The target is a leucine-rich repeat domain-containing protein from the Chlorella clade.

Target sequence: MERAASLPGGILSYVQGPLHYLDLGGIQRCSLADFGGAPELLAGITKLYASHSGLRSVEGLGRLPAVRWLYLDHNRLPEAELLRLPGVLAGVRLEALDVSGNPGCTPEVERRLLASGLLAQAEFFNGRRAPARAGQ

Starting minibinder sequence: MEKLWNIEVILRYKGKNTVIDDRLVSDKDKDRILEEVREEVLKERKEILKLEDAEGYSLIIAAYESESQ

Folding the sequences together gives this model.
Amino acid sequence: MERAASLPGGILSYVQGPLHYLDLGGIQRCSLADFGGAPELLAGITKLYASHSGLRSVEGLGRLPAVRWLYLDHNRLPEAELLRLPGVLAGVRLEALDVSGNPGCTPEVERRLLASGLLAQAEFFNGRRAPARAGQ
Amino acid sequence: MEKLWNIEVILRYKGKNTVIDDRLVSDKDKDRILEEVREEVLKERKEILKLEDAEGYSLIIAAYESESQ
Repeated sequence: MERAASLPGGILSYVQGPLHYLDLGGIQRCSLADFGGAPELLAGITKLYASHSGLRSVEGLGRLPAVRWLYLDHNRLPEAELLRLPGVLAGVRLEALDVSGNPGCTPEVERRLLASGLLAQAEFFNGRRAPARAGQ
Repeated sequence: MEKLWNIEVILRYKGKNTVIDDRLVSDKDKDRILEEVREEVLKERKEILKLEDAEGYSLIIAAYESESQ
């Protein structure tokens, strides 16, 4: 009960079990730092949508050890925050990442993200098929 | 026993959360129904953006496995 109030707007108060899928799109002033309050409810999330959510930081995403599909498009993430993603999500291998529509999403940042371990097995990047890798 | 999933749409407005859609679905239907729900919510988000107080509204989708017996 009390842990349900740890996410933006207390949305977990209605959840009766571990989350699998969460779409926070369109939340104004969304902050992912609140993810730290309910780790057992977040451990099973494989797909997170936080498109158009005014995000300025990727802090908190490390609470999503099972995430494979991550949509952070159309936010306010600068280059420094986007480049934190491989470190914040250490040990995670994404199937899809979308960071398009962020001020930090430059060609250089895209190259660095694609070269990182985070996207080593990715099928999609920014809405397009990522370079295929044999045997993966 | 087949896994069952709750798929919820939650409206947040002025700090209050209200469940406006709550579906109990089979595991084999979960992904299809989630996509349908997401498509409906995306349309509703576009309508919300037309409101004078658009920043005060949020639509959230959550899916979780239902407690089995």

All structures and effects on binding described here are computed predictions, not laboratory measurements.

## Variant 1: E8L+N17Y

With E8L+N17Y, the binder is predicted to rank far above the starting design. On its first strand, L8 packs against target Y14, which the glutamate only grazed. On the second strand, Y17 keeps the backbone hydrogen bond to Y14, lies across target A5, S6, L7 and G10, and hydrogen-bonds to the S6 and L7 backbone. Binder positions 12 and 17 give up contacts with target G9. Broader nonpolar contact probably explains the gain, though neither substitution is tested alone. This variant becomes the current lead.

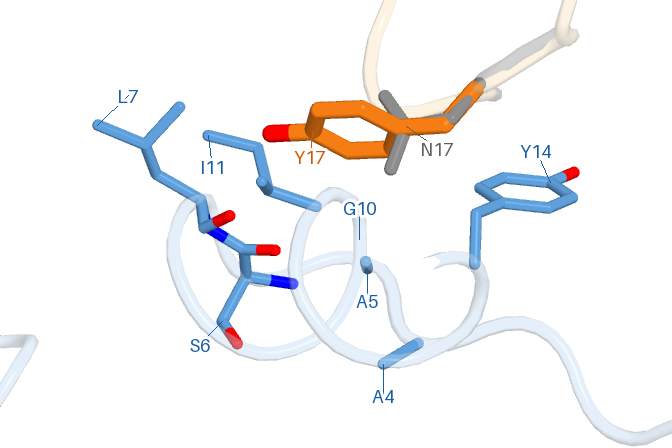
N17Y near target A4–L7, G10, I11 and Y14, with the old side chain gray, the new one orange and target residues blue. The close-ups each come from a single predicted structure, whose polar contacts are dashed; only those that persist from model to model count as bonds in the text.

## Variant 2: R12V+Y17P

Introduced into the current lead, R12V+Y17P lowers predicted affinity. P17 contacts target Y14 but lacks the tyrosine's reach to A5, S6, L7 and G10. Binder position 12 is peripheral with either residue, so losing the ring is the likelier cause.

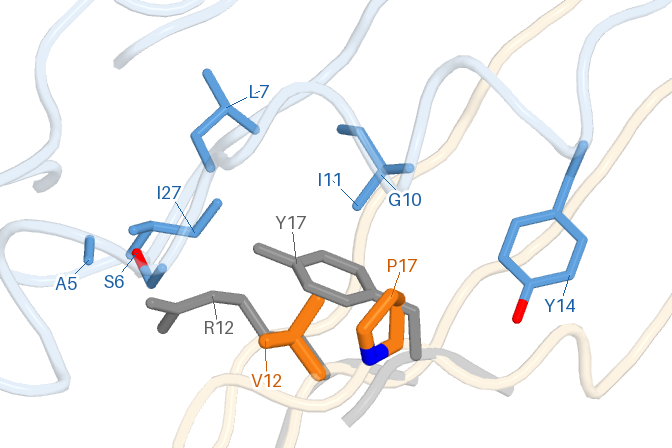
Y17P and R12V near target A5–L7, G10, I11, Y14 and I27.

## Variant 3: I60L+A63W

Carrying I60L+A63W, the modelled complex appears far less stable than that of the current lead. Both sites lie on the binder's third strand, where I60 nestles among target I11, L24 and I27, and A63 pairs its backbone with target H20 and Y21. The variant cannot be placed reliably, so its contacts are unknown. Tryptophan may be too bulky for this strand pairing.

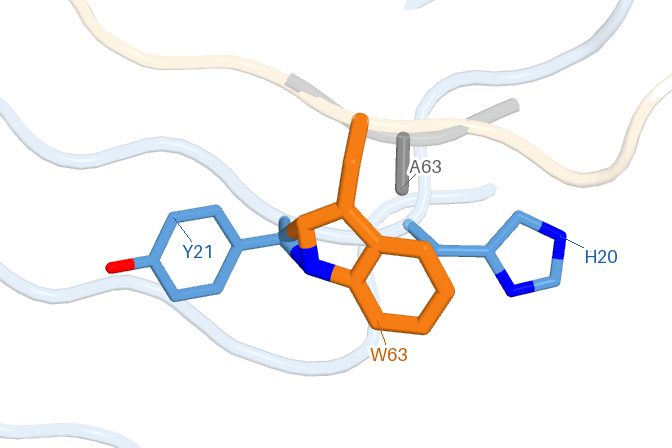
A63W beside target H20 and Y21.

## Variant 4: Y17L+R38V

For Y17L+R38V, computed affinity falls far below that of the current lead. The substitutions remove the Y17 ring and, on the binder's helix, the arginine that forms a salt bridge with target D23 and rests on Y49. No dependable binding mode emerges, and either loss could be responsible.

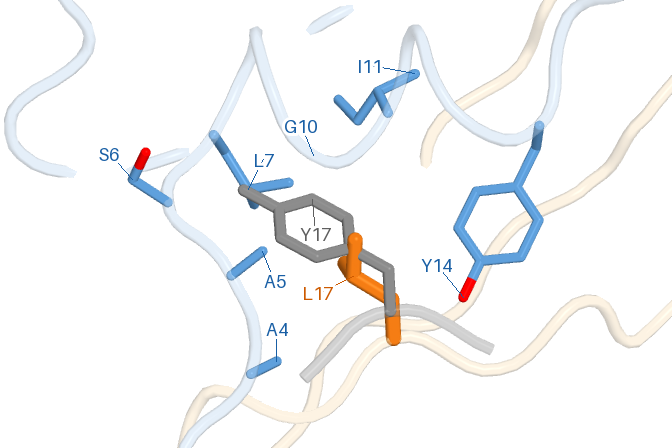
Y17L near target A4–L7, G10, I11 and Y14.

## Variant 5: R12I+Y64S

Calculations indicate that R12I+Y64S disfavors complex formation relative to the current lead. Binder Y64, on the third strand, covers target loop residues V15, Q16, G17 and L19, whereas serine reaches only L19. Binder I12 stays peripheral. The lost coverage seems to outweigh new packing of binder I10 on target Y14 and binder E65 on target H20.

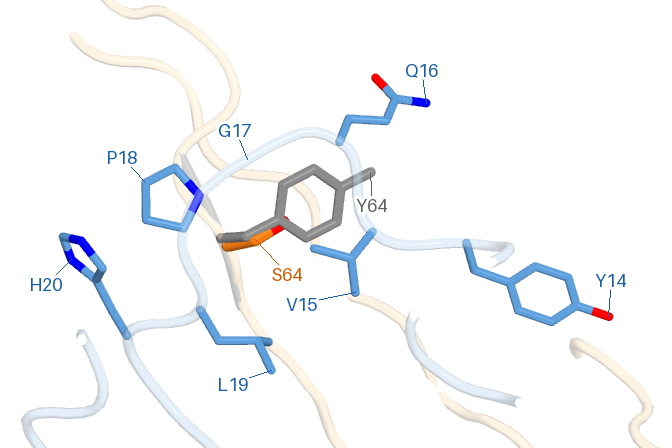
Y64S alongside target Y14–H20.

## Variant 6: Y17N+A63V

If the current lead undergoes Y17N+A63V, its complex is expected to form less readily. The restored asparagine only brushes target G10, I11 and Y14, while V63 preserves the backbone pairing with target H20 and Y21. This again suggests that the binder benefits from Y17, although a cost from valine cannot be excluded.

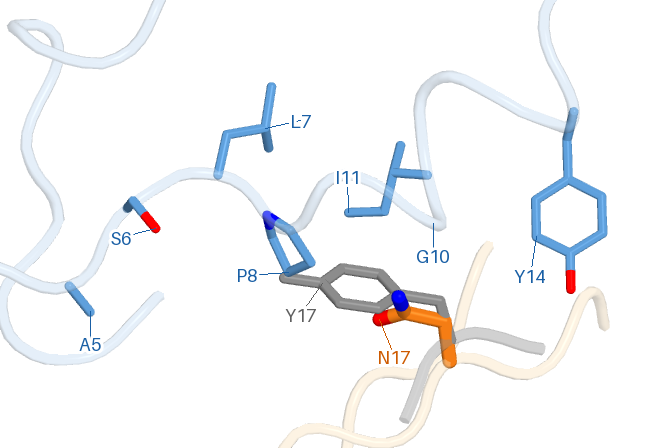
Y17N near target A5–P8, G10, I11 and Y14.

## Variant 7: R12K+R38D

With R12K+R38D, the binder is predicted to rank far below the current lead. R12K keeps a positive charge at the edge of the interface, but R38D puts an acid where arginine paired with target D23. Repulsion between the two carboxylates is plausible, though the modelled arrangement is too uncertain to show it.

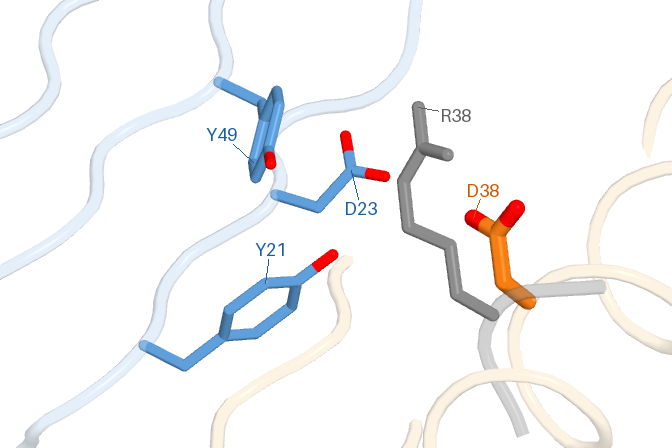
R38D with target Y21, D23 and Y49.

## Variant 8: I10D+R38M

Introduced into the current lead, I10D+R38M sharply reduces predicted affinity. Methionine is long but uncharged and cannot form the salt bridge to target D23. On the first strand, D10 brings a charge close to the largely nonpolar target I11 and Y14. Either could be costly, and no reliable structure distinguishes them.

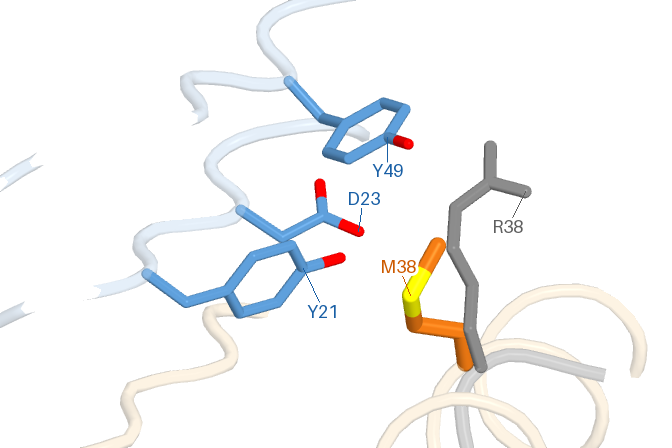
R38M with target Y21, D23 and Y49.

## Variant 9: A63E+E65R

Carrying A63E+E65R, the modelled complex appears much less stable than that of the current lead. The binder shifts, with E63 pairing its backbone with target G17 and P18 instead of H20 and Y21. Binder position 65, previously marginal, now lies against target Q16 and P18. The salt bridge from binder R45 to target D23 disappears, as does the packing of binder S58 on target I27. The original strand register appears to suit the target better.

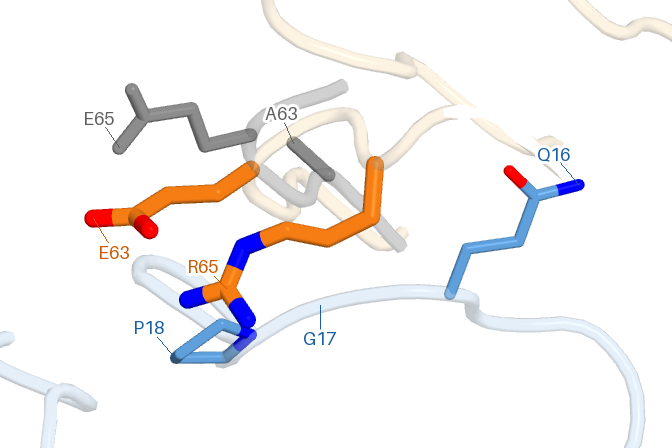
A63E and E65R near target Q16, G17 and P18, with the old binder superimposed on the new pose.

## Variant 10: V19L+K30Y

For V19L+K30Y, computed affinity rises above that of the current lead. L19, on the second strand, keeps the packing against target Y14 and adds a backbone hydrogen bond to it. On the helix, K30 had no lasting target contact, whereas Y30 both lies against and hydrogen-bonds to target H20. Binder I10 also settles onto Y14.

Together these gains seem to outweigh the loosening of binder Y17 at target S6 and L7, and a lost hydrogen bond from binder R45 to target G25. Both substitutions join E8L+N17Y in the current lead.

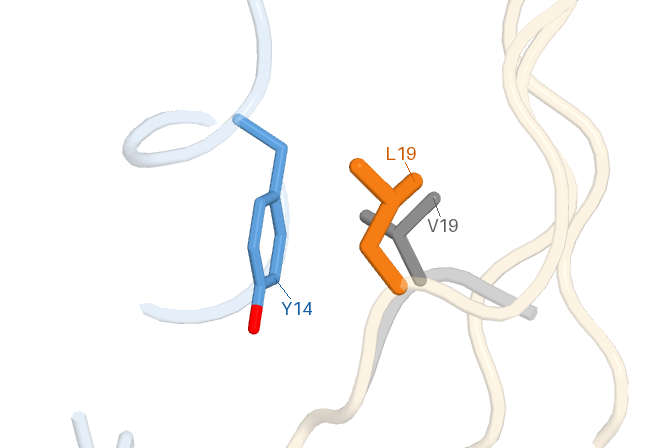
V19L beside target Y14.

## Variant 11: L59R+I61M

Calculations indicate that L59R+I61M strongly disfavors complex formation. In the current lead, L59 only skims target D23–G25, while I61 packs against Y21 and D23 and shares a backbone hydrogen bond with D23. The variant has no trustworthy placement, so disruption of the binder's third strand is only a conjecture.

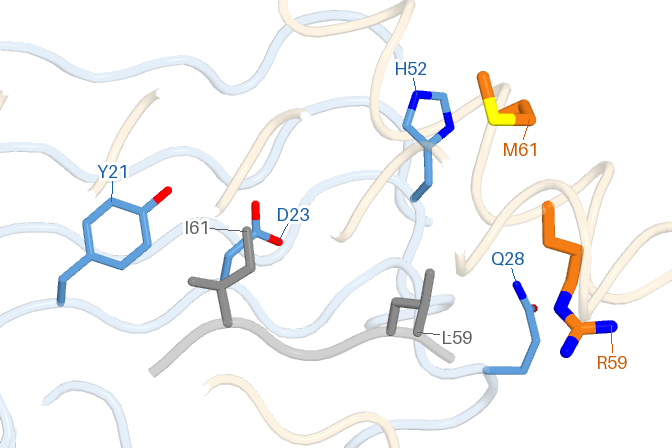
L59R and I61M near target Y21, D23, Q28 and H52, with the variant superimposed on the earlier pose.

## Variant 12: R38I+I60D

If the current lead undergoes R38I+I60D, its complex is expected to form far less readily. D60 still sits among target I11, L24 and I27, and burying a carboxylate among such hydrophobic side chains is probably expensive. Binder position 38 trades contact with target Y49 for Y21, which may also contribute.

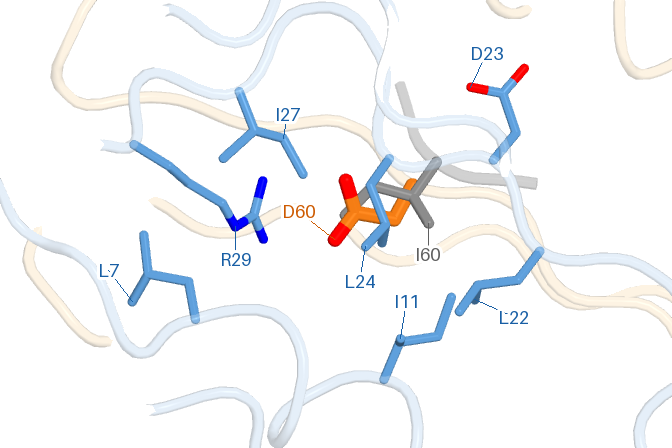
I60D near target L7, I11, L22–L24, I27 and R29.

## Variant 13: Y17H+A63T

With Y17H+A63T, the binder is predicted to rank far below the current lead. The smaller, more polar H17 retains its contacts with target G10 and Y14 but loses L7 and I11. T63 keeps the backbone pairing and leans on target Y21, while binder Y30 loses its hydrogen bond to target H20. Both losses may matter.

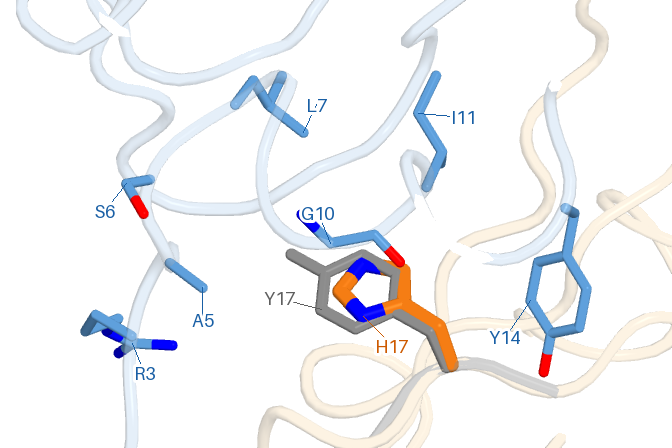
Y17H near target R3, A5–L7, G10, I11 and Y14.

## Variant 14: K16F+R38Y

For K16F+R38Y, computed affinity decreases relative to the current lead. On the second strand, F16 reaches target E2, R3 and A4, where lysine made no consistent contact, and Y38 maintains the packing on target Y49. These contacts do not explain the decline. The arginine's charge may help near target D23, even though R38 no longer shows that salt bridge in the current lead.

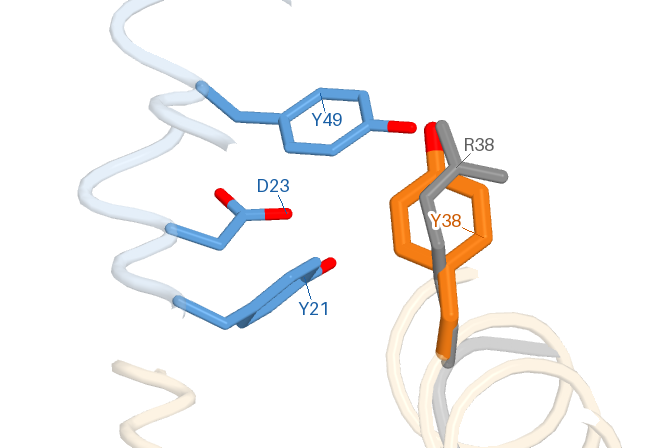
R38Y with target Y21, D23 and Y49.

## Variant 15: E55R+I60S

Carrying E55R+I60S, the modelled complex appears about as stable as that of the current lead. Binder loop position 55 only grazes target Q28 with either charge. S60 keeps contact with target I11 and L24 and loses I27, but a new hydrogen bond to the L24 backbone may compensate. This tolerance of a polar residue suggests that any penalty from D60 arises from its charge. Neither substitution is kept.

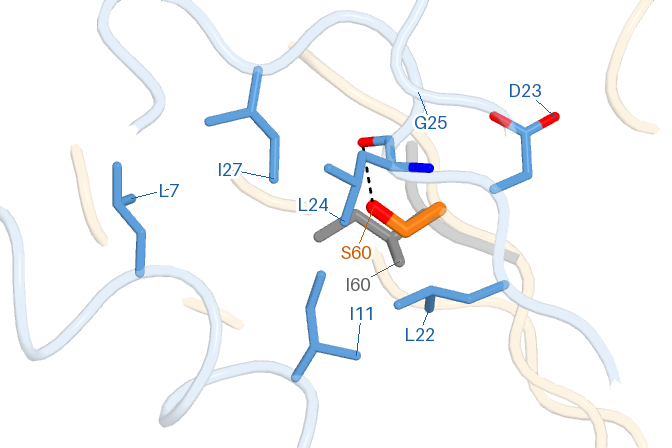
I60S near target L7, I11, L22–G25 and I27.

## Variant 16: K16E+I61L

Calculations indicate that K16E+I61L is roughly neutral toward complex formation. Binder position 16 has no persistent target contact with either charge. L61 loses packing on target D23 but keeps the backbone bond to it and the contact with Y21, which apparently suffices. The current lead is unchanged.

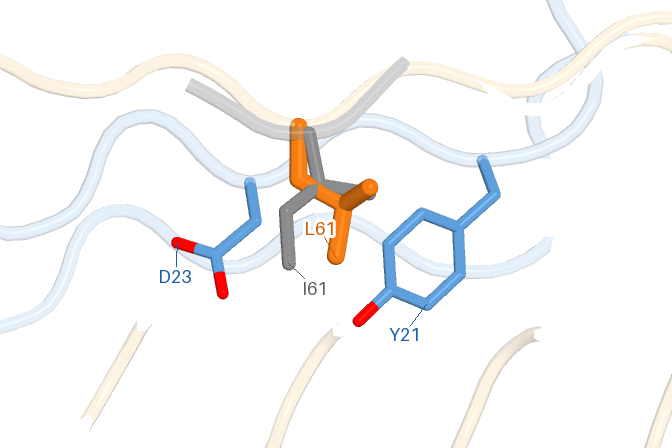
I61L beside target Y21 and D23.

## Variant 17: W5N+T18I

If the current lead undergoes W5N+T18I, its complex is expected to form about as readily. On the first strand, N5 replaces tryptophan's packing on target H20 with a hydrogen bond, seemingly an even exchange. Binder position 18 only brushes target Y14 in either form. The pair is not carried forward.

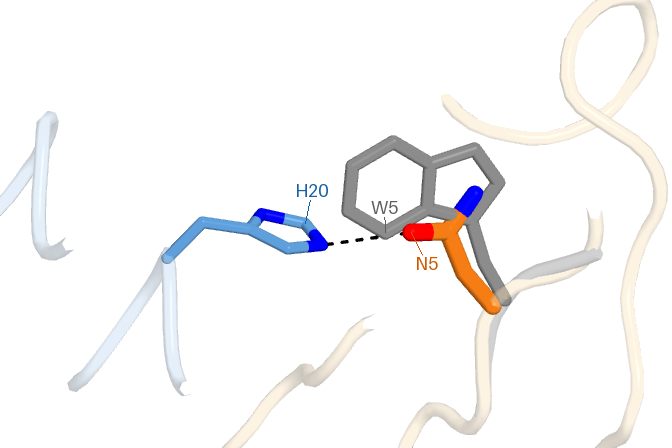
W5N beside target H20.

## Final design and target preferences

The best design carries E8L+N17Y+V19L+K30Y. It is predicted to bind far better than the starting design, and its interface is modelled with confidence.

Final sequence: MEKLWNILVILRYKGKYTLIDDRLVSDKDYDRILEEVREEVLKERKEILKLEDAEGYSLIIAAYESESQ

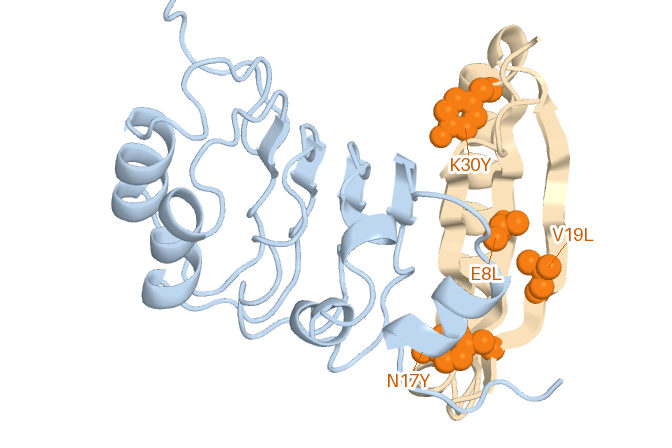
The final complex, with the target pale blue, the binder pale orange and side chains that differ from the start as orange spheres.

Because substitutions come in pairs, preferences at single positions are inferences. The predictions favor a binder that covers the target's L7–Y14 helix with tyrosine at 17 and nonpolar side chains at 8, 10 and 19. They also favor a third strand paired with target H20, Y21 and D23, carrying isoleucine or leucine at 61, a small alanine at 63, and tyrosine at 64 over the adjoining target loop. Binder position 60 accepts isoleucine or serine. On the binder's helix, the preferred residues are Y30 against target H20, L34 against Y21, R38 against Y49 and R45 paired with D23.

Binder positions 5, 18 and 55 tolerate the changes tried, and 16 tolerates glutamate. The predictions argue against replacing Y17 or R38, shrinking Y64, enlarging A63, or placing an acid at 10 or 60, next to the target's hydrophobic surface.